# Reshaping a nanobody against a Bacteroidales SRPBCC protein

The surface this nanobody covers is mostly hydrophobic. On one side, a helical stretch offers methionine, leucine, phenylalanine and isoleucine. Beside it lie proline-rich loops, nonpolar strand residues and a glycine-rich segment with exposed backbone. The target is an SRPBCC family protein from Bacteroidales, possibly a single domain of it.

Target sequence: MSVYSGKPVTIARNIDEIYAKVSDLSQYRDMVEQLPAEQREKLQGIEFRGEAIKMDAPGVGELVFKITERTAPTHVGLNAEGCPIPLKLSLDMADVDGASTRLTPRVEIQIPAMLRPFIGNKIQEAADKFGEVFTSLFPTV

Starting nanobody: QVQLVESGGGLVQPGRSLRLSCAASGYISSMAGMAWYRQAPGKQRELVASILFGNLKPYADSVKGRFTISRDNGKNTVYLQMNSLKPEDTAVYYCNVVNKDYWGQGTQVTVSS

Predicted starting complex, target first:
């Protein structure tokens, strides 16, 4: 598996609060509808459906991710459903100062070594975009 | 089990076109990755083109704009359209299911004046 880490985000919430929110995606549909238009625009092509995230990406099509890993309060992992290429999203959370949390988004994908030079930039862009979801949902520092 | 059979190779003059086919005997998901590789004598096998997920198509720089990979899921077949062929395209071409050890026998492409 190749691991691509997106830009870390520091969120102005303690780690237990962040974990409680990101480990239970059932509330996000309503929360997204309450967001200002600018933040909602960043989430176009992403739909929250209970314990799953549905993403529609150019060239890829529709992907559905379900939460399959929970390690409180530091880790949430989501696996792509029905994808023959192993593909996983994860969020790693670290306490900063008891009142803020560093959240690192990651994309893990199994791609043969010969293919990696040709798609690595696209996967890195996806990892960064994955993290932008959380800058839209939470106050950052 | 999946068996792959490449076809469509041959001897052609520079500037001409060939269309390679890769027929699979067995189920392959429409989301499965498929790739074309080539190997010239005395050289390592190299990626030529791939189709990942539904329609993400990475190409080697040396073939961009000249080669096009496509898939017909109804016929369980992957194609490589090779236009503006050059002598350096001479190789045995293989298709493969990404992340699987499913390889065909290869088809020879020779580009010579």
């Amino acid at each position: 598996m190749s691991v691509y880490s997106g830009k870390p985000v520091t969120i102005a919430r303690n780690i237990d609060e962040i974990y409680a929110k990101v480990s239970d995606l059932s509330q996000y549909r309503d929360m997204v509808e309450q967001l200002p238009a600018e933040q909602r625009e960043k989430l176009q092509g992403i739909e929250f459906r209970g314990e799953a995230i549905k993403m529609d990406a150019p060239g890829v099509g529709e992907l559905v991710f379900k939460i399959t890993e929970r390690t409180a309060p530091t880790h949430v992992g989501l696996n792509a459903e029905g994808c023959p290429i192993p593909l996983k999203l994860s969020l790693d959370m670290a306490d900063v100062d008891g009142a803020s949390t560093r959240l690192t988004p990651r994309v893990e994908i199994q791609i043969p070594a010969m293919l990696r030079p040709f798609i690595g930039n696209k996967i890195q862009e996806a990892a960064d975009k994955f993290g932008e979801v959380f800058t839209s949902l939470f106050p950052t520092v | 089990q999946v068996q792959l059979v490449e076809s469509g190779g041959g001897l052609v003059q520079p500037g001409r076109s060939l269309r390679l086919s890769c027929a699979a005997s067995g189920y392959i998901s429409s989301m499965a990755g498929m790739a074309w590789y080539r190997q010239a004598p005395g050289k390592q096998r190299e990626l030529v083109a791939s189709i990942l997920f539904g329609n993400l198509k990475p190409y080697a720089d040396s073939v961009k704009g000249r080669f096009t990979i496509s898939r017909d899921n109804g016929k369980n077949t992957v194609y490589l359209q090779m236009n503006s062929l050059k002598p350096e395209d001479t190789a045995v071409y293989y298709c493969n299911v990404v992340n699987k050890d499913y390889w065909g026998q290869g088809t020879q492409v020779t580009v010579s004046s």

Numbering runs sequentially along each chain and follows no antibody scheme. All structures and binding effects here were computed, not measured.

In the starting model, the nanobody's CDR1 rested on target P84, CDR2 reached from target G59 across I85 to I119, and CDR3 met target Q110, P112 and L115. Framework residues covered target M114, L115 and F118. Each variant below was built from and compared with the parent, meaning the best design up to that point. Substitutions always refer to the nanobody.

## 1. N55→Q and L56→P

Both CDR2 residues made backbone hydrogen bonds to target G59, and L56 also lay against target K122. Changing them together was predicted to be severely damaging, and the variant could not be placed reliably. Proline has no amide hydrogen to donate and restricts the backbone, so it may have disrupted the pairing with G59, though glutamine could share the blame.

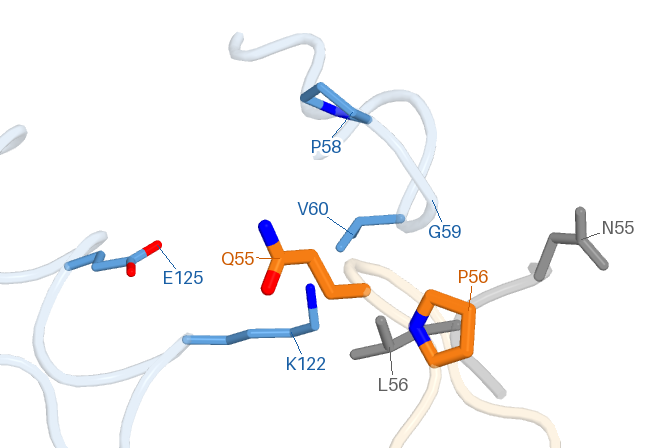
N55→Q and L56→P overlaid on the parent's pose near target G59, V60 and K122, with old side chains in gray, new ones in orange and target residues in blue. Here and below, any dashes link polar atoms that lie close in one sampled model; only those that persist from model to model count as bonds in the text.

## 2. N55→S

Here N55, with its backbone bond to target G59, was changed alone. The variant was predicted to bind worse, and its position on the target was uncertain. Serine can make the same backbone bond, so the contacts do not explain the loss. Asparagine readily adopts unusual turn conformations and may have helped shape CDR2.

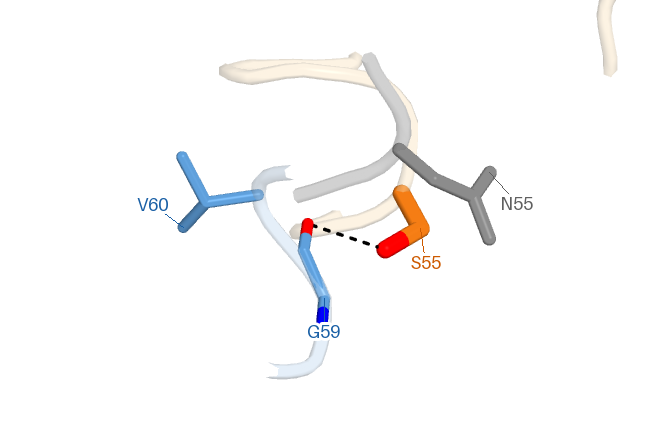
N55→S beside target G59 and V60.

## 3. G54→R

G54 in CDR2 only grazed target G59 and V60. Arginine here was predicted to stabilize the complex, and this variant became the parent.

R54 formed a backbone hydrogen bond with target V60 and lay against G61, while nanobody N99 lost its contact with target P112. Replacing a flexible glycine may have steadied the loop against the target's strand. No salt bridge appeared, so there is little reason to credit the charge.

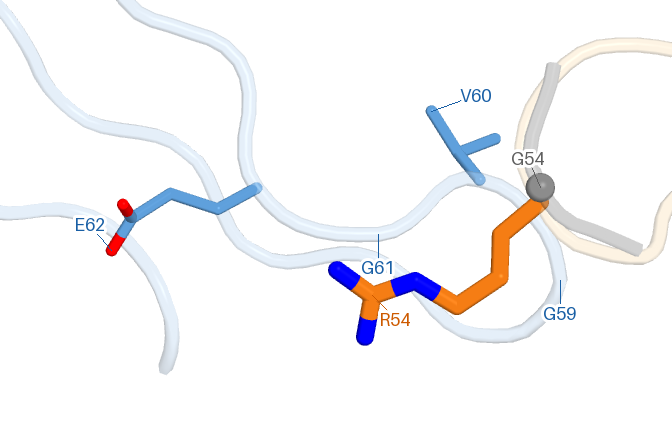
G54→R alongside target G59, V60, G61 and E62.

## 4. L52→E and L56→I

In CDR2, L52 sat against target I85 and I119, while L56 bonded to the backbone of G59. This pair was predicted to destabilize the complex greatly, and no dependable pose emerged. Burying a glutamate between isoleucines would strip water from its charge without offering a partner. That makes L52→E the likelier cause, although this variant did not separate the two.

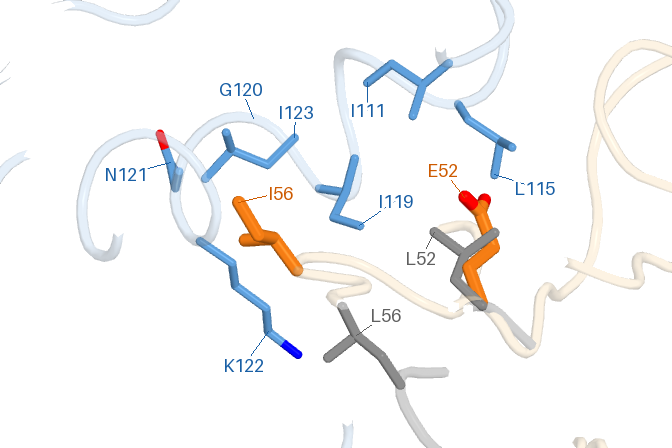
L52→E and L56→I overlaid on the parent's pose, with target L115, I119 and K122.

## 5. L52→I and N99→D

L52 contacted target I85 and I119, and N99 in CDR3 leaned on target Q110 and hydrogen-bonded to its backbone. Predicted binding was much worse, with no clear placement on the target.

Both changes look conservative, yet each alters something specific. Isoleucine branches closer to the backbone than leucine, and aspartate swaps asparagine's hydrogen-bond donor for a negative charge. Either could have been responsible.

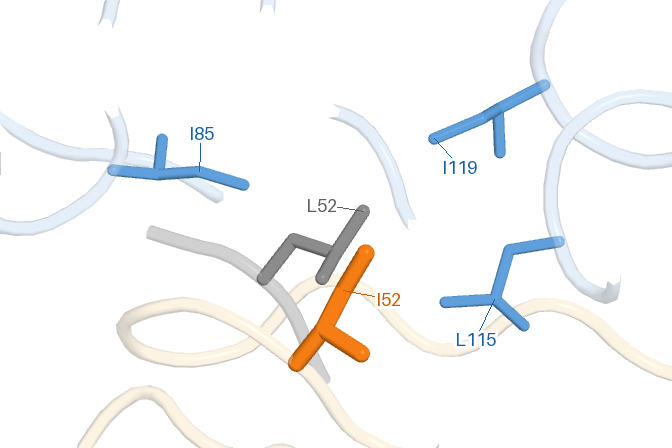
L52→I among target I85, L115 and I119.

## 6. S29→D and L56→I

S29 in CDR1 just brushed target P84, and L56 had its backbone bond to target G59. The combination was predicted to be advantageous, and both substitutions joined R54 in the new parent.

D29 now rested on P84. I56 gave up the backbone bond but nestled against target G59, V60 and I119, while R54's backbone now bonded to G59. Nanobody S50 and L52 gained contact with target L115, whereas nanobody P58 lost target I119 and V98 lost L115.

The interface seems to have settled into a snugger fit around CDR2, but neither substitution can be credited alone. Isoleucine was evidently acceptable at 56, which strengthens the suspicion against glutamate in variant 4.

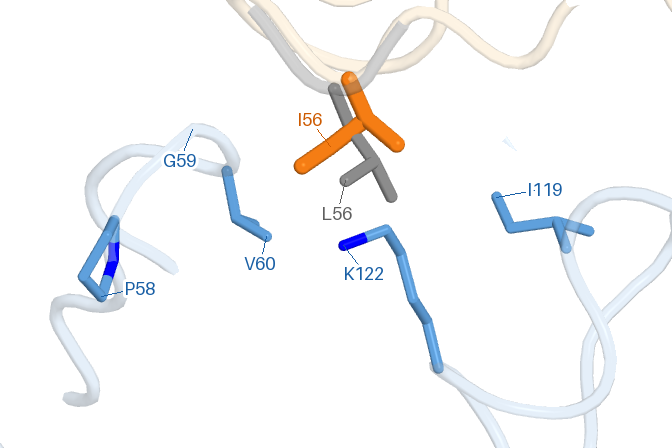
L56→I near target G59, V60, I119 and K122.

## 7. M31→R

M31 in CDR1 lay against target P84. Arginine was predicted to be highly damaging, leaving the binding mode unresolved. Methionine's flexible, nonpolar side chain suits a proline ring, and a longer, charged one probably could not settle into the same space.

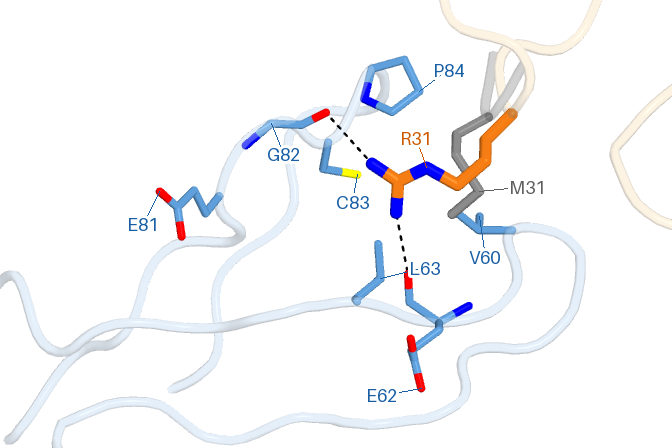
M31→R with target E62, E81, C83 and P84.

## 8. R54→G and N99→K

This variant restored glycine at 54, where arginine bonded to the backbone of target G59, and replaced N99, the partner of target Q110. It was predicted to bind far worse and had no trustworthy pose. The reversion may have undone the gain from variant 3, and lysine may be too long to reproduce asparagine's hydrogen bond. Their shares of the loss are unknown.

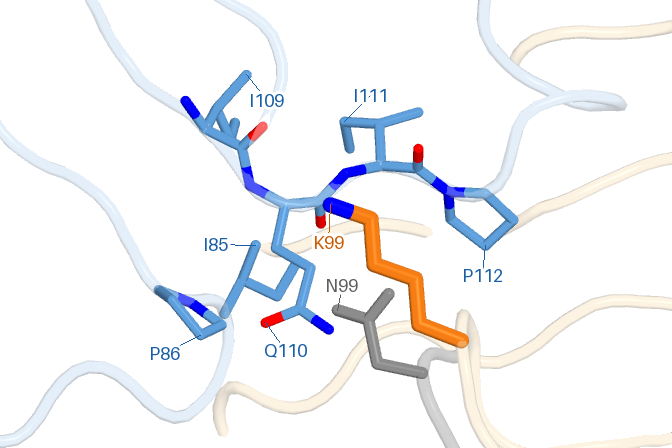
N99→K overlaid on the parent's pose near target I109, Q110 and P112.

## 9. D29→Y

D29 made its contact with target P84. With tyrosine in its place, the complex was predicted to be strongly destabilized, and the nanobody could not be positioned with confidence. Aromatic rings often stack well on proline, but this spot may lack room for one. The loss of aspartate's charge could also have mattered.

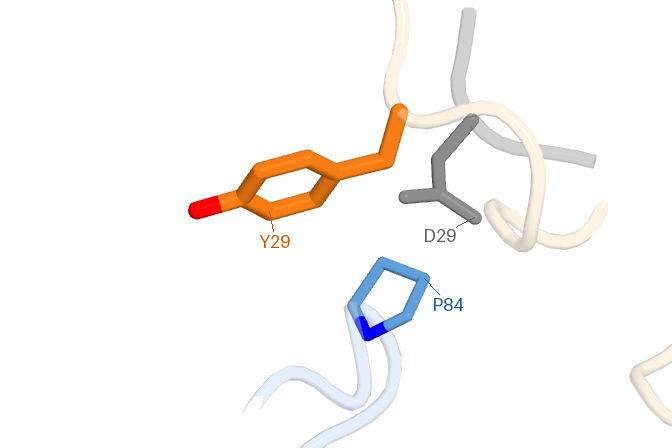
D29→Y overlaid on the parent's pose beside target P84.

## 10. G33→N and P58→R

G33 in CDR1 was in marginal contact with target I85, and the nanobody's P58 in CDR2 lay on target F118. Together the substitutions were predicted to be very damaging, and the modelled arrangement was unreliable. Asparagine may have crowded a tight space, while arginine removed a rigid, nonpolar partner for the phenylalanine ring. Neither was tested alone.

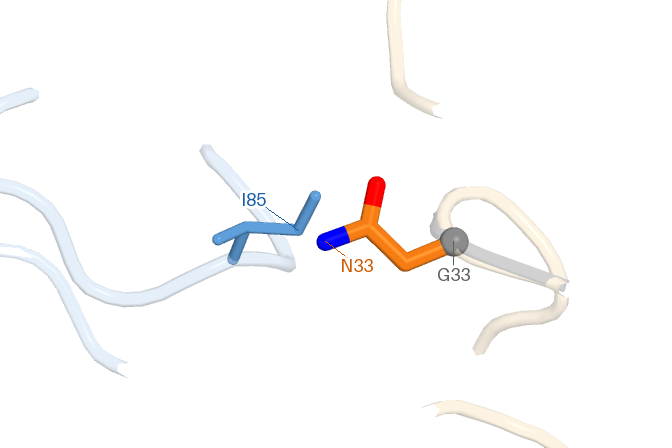
G33→N overlaid on the parent's pose next to target I85.

## 11. F53→L

F53 in CDR2 reached into a hydrophobic pocket lined by target V60, C83, I85, L87 and I109. The leucine variant was predicted to bind much worse and yielded no convincing pose. Leucine keeps the nonpolar character but is smaller and lacks a flat ring, so it probably left the pocket underfilled.

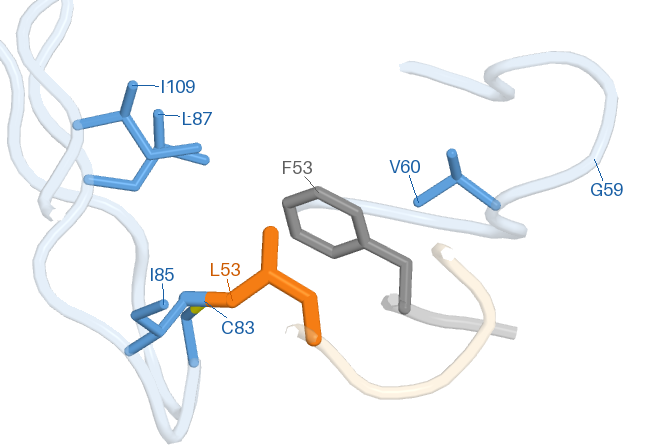
F53→L among target V60, C83, I85, L87 and I109.

## 12. F53→K

Lysine was next to replace F53 in the pocket between target V60, I85 and their neighbors. The substitution was predicted to destabilize the complex sharply, with no well-defined placement. Lysine has reach, but it is slender, and its charged tip would find no counterpart in this nonpolar lining.

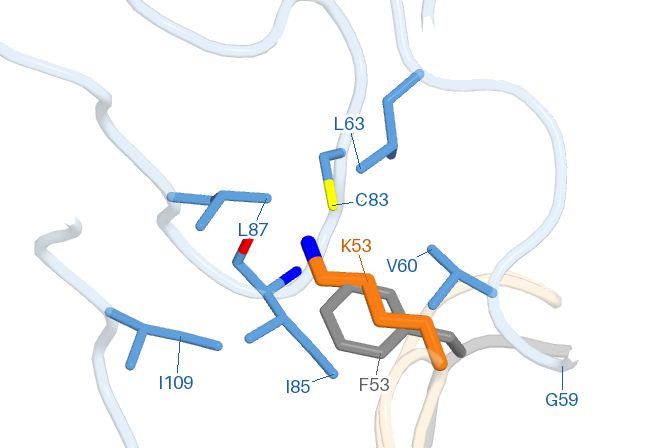
F53→K overlaid on the parent's pose, with target V60, L63, I85, L87 and I109.

## 13. D29→H

Histidine took the place of D29, which rested on target P84. Predicted binding was far worse, and H29 kept no consistent contact with the target. As with tyrosine, a ring replaced a short acidic side chain, so size or charge may be the issue. The contacts alone do not explain so large an effect.

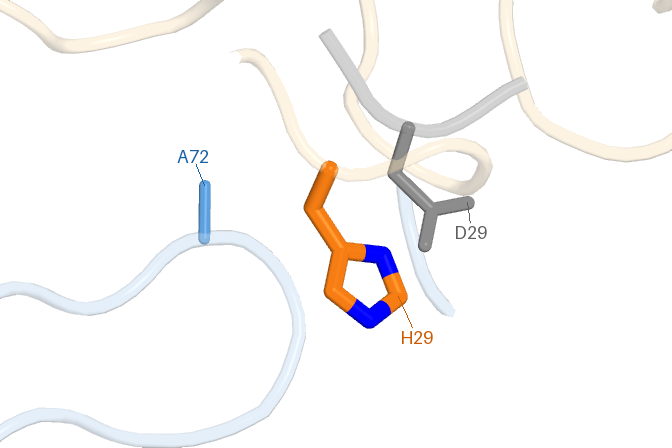
D29→H with target A72, the parent overlaid on the variant's pose.

## 14. F53→I

This substitution exchanged the ring of F53, surrounded by target V60, C83, I85, L87 and I109, for a branched aliphatic group. Isoleucine was predicted to be severely damaging, and its pose remained in doubt. Together with leucine and lysine, it suggests that the pocket needs phenylalanine's size and shape as well as its hydrophobicity.

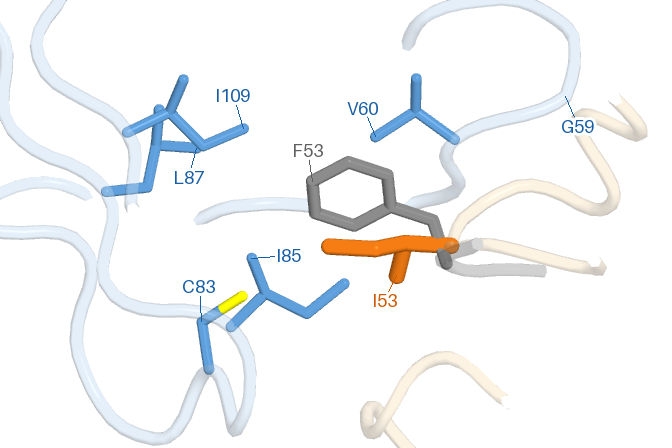
F53→I overlaid on the parent's pose among target V60, C83, I85, L87 and I109.

## 15. R54→P and P58→V

R54 paired with the backbone of target G59, and nanobody P58 touched target F118. The prediction was a large destabilization, without a credible binding arrangement. Moving proline from one CDR2 position to another could have distorted the loop twice over, removing a backbone amide hydrogen at 54 and a constraint at 58. The two effects could not be separated.

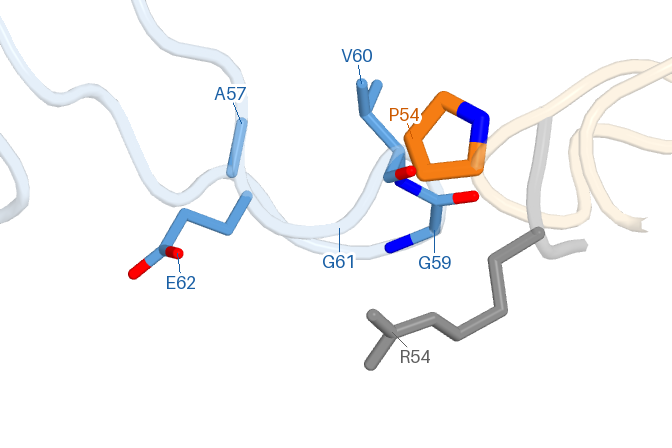
R54→P overlaid on the parent's pose near target G59, V60 and G61.

## 16. G33→Q and R54→V

G33 skimmed target I85, while R54 held the backbone bond to target G59. This variant was predicted to bind far worse, and its orientation was uncertain. Glutamine may not have fitted where glycine sat, or valine's branching near the backbone may have strained the CDR2 turn.

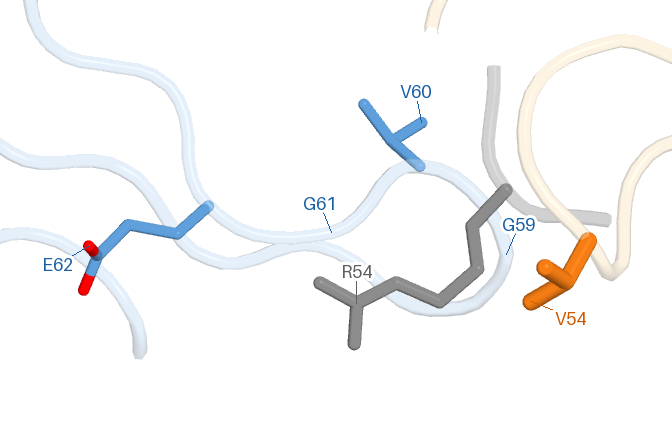
R54→V overlaid on the parent's pose along target G59, V60, G61 and E62.

## 17. D29→M and L52→K

D29 contacted target P84, and L52 sat among target I85, L115 and I119. The pair was predicted to be heavily damaging and gave no reliable complex. Like glutamate earlier, lysine at 52 would bring a charge into a hydrophobic patch. However, larger residues at 29 had already fared poorly alone, so methionine may have contributed too.

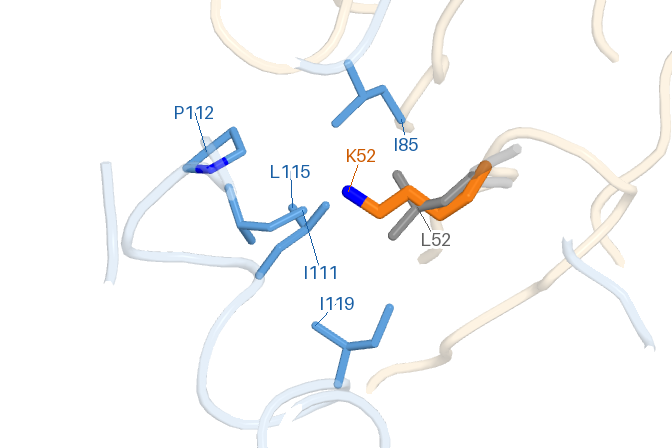
L52→K overlaid on the parent's pose among target I85, L115 and I119.

## 18. G33→M and S50→W

G33 made only glancing contact with target I85, and S50 in CDR2 lay against target L115. Enlarging both was predicted to destabilize the complex greatly, and no firm pose was found. The new side chains match the target's nonpolar character, so crowding is the more plausible explanation, though it cannot be pinned on either one.

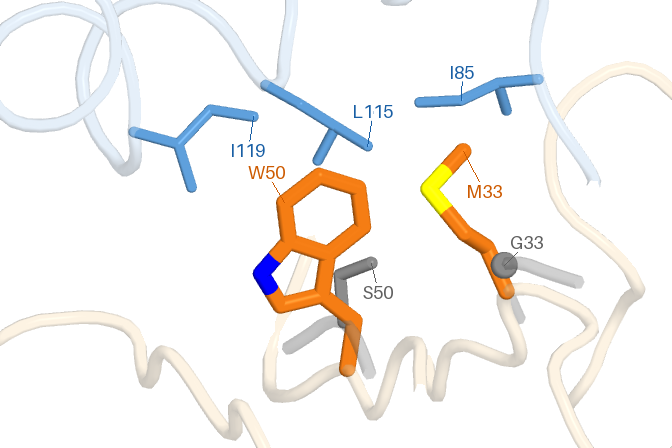
G33→M and S50→W near target I85, L115 and I119.

## What the predictions favor

The best design was variant 6, carrying S29→D, G54→R and L56→I. It was predicted to bind far better than the starting nanobody, with moderate confidence in the modelled interface.

Final nanobody: QVQLVESGGGLVQPGRSLRLSCAASGYIDSMAGMAWYRQAPGKQRELVASILFRNIKPYADSVKGRFTISRDNGKNTVYLQMNSLKPEDTAVYYCNVVNKDYWGQGTQVTVSS

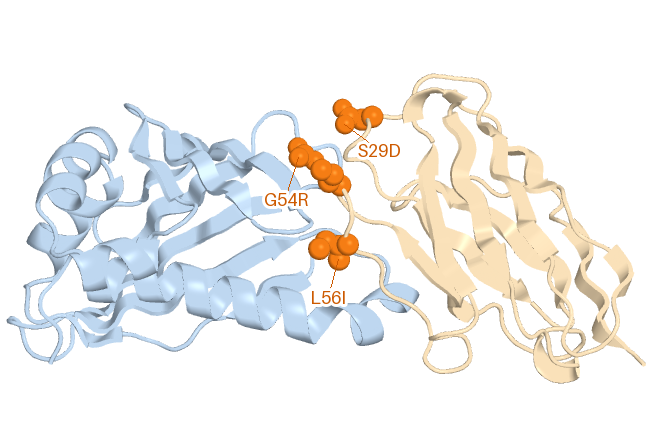
The final complex, with the target in pale blue, the nanobody in pale orange and the side chains that differ from the start as orange spheres.

The predictions favor a close hydrophobic fit built around CDR2. The clearest preference is for F53 in the pocket of target V60, C83, I85, L87 and I109. Beside it, nonpolar L52 and I56 cover target I119 and its neighbors, while R54 and N55 pair with the backbone of target G59. Arginine was favored over glycine at 54, and asparagine over serine at 55.

At target P84, the models favor nonpolar M31 and a short residue at 29, with aspartate in the best design. The nanobody's S50 and P58, along with framework Y37, L47 and A60, cover target M114, L115 and F118, although the framework positions were never varied. In CDR3, V98 meets target P112, and the neutral amide of N99 suits the backbone of target Q110.

Single substitutions argue against leucine, isoleucine or lysine at 53, arginine at 31, and tyrosine or histidine at 29. More tentatively, because the evidence comes from paired changes, the predictions favor avoiding charge at 52, 58 or 99, proline at 54 or 56, and added bulk at 33 or 50.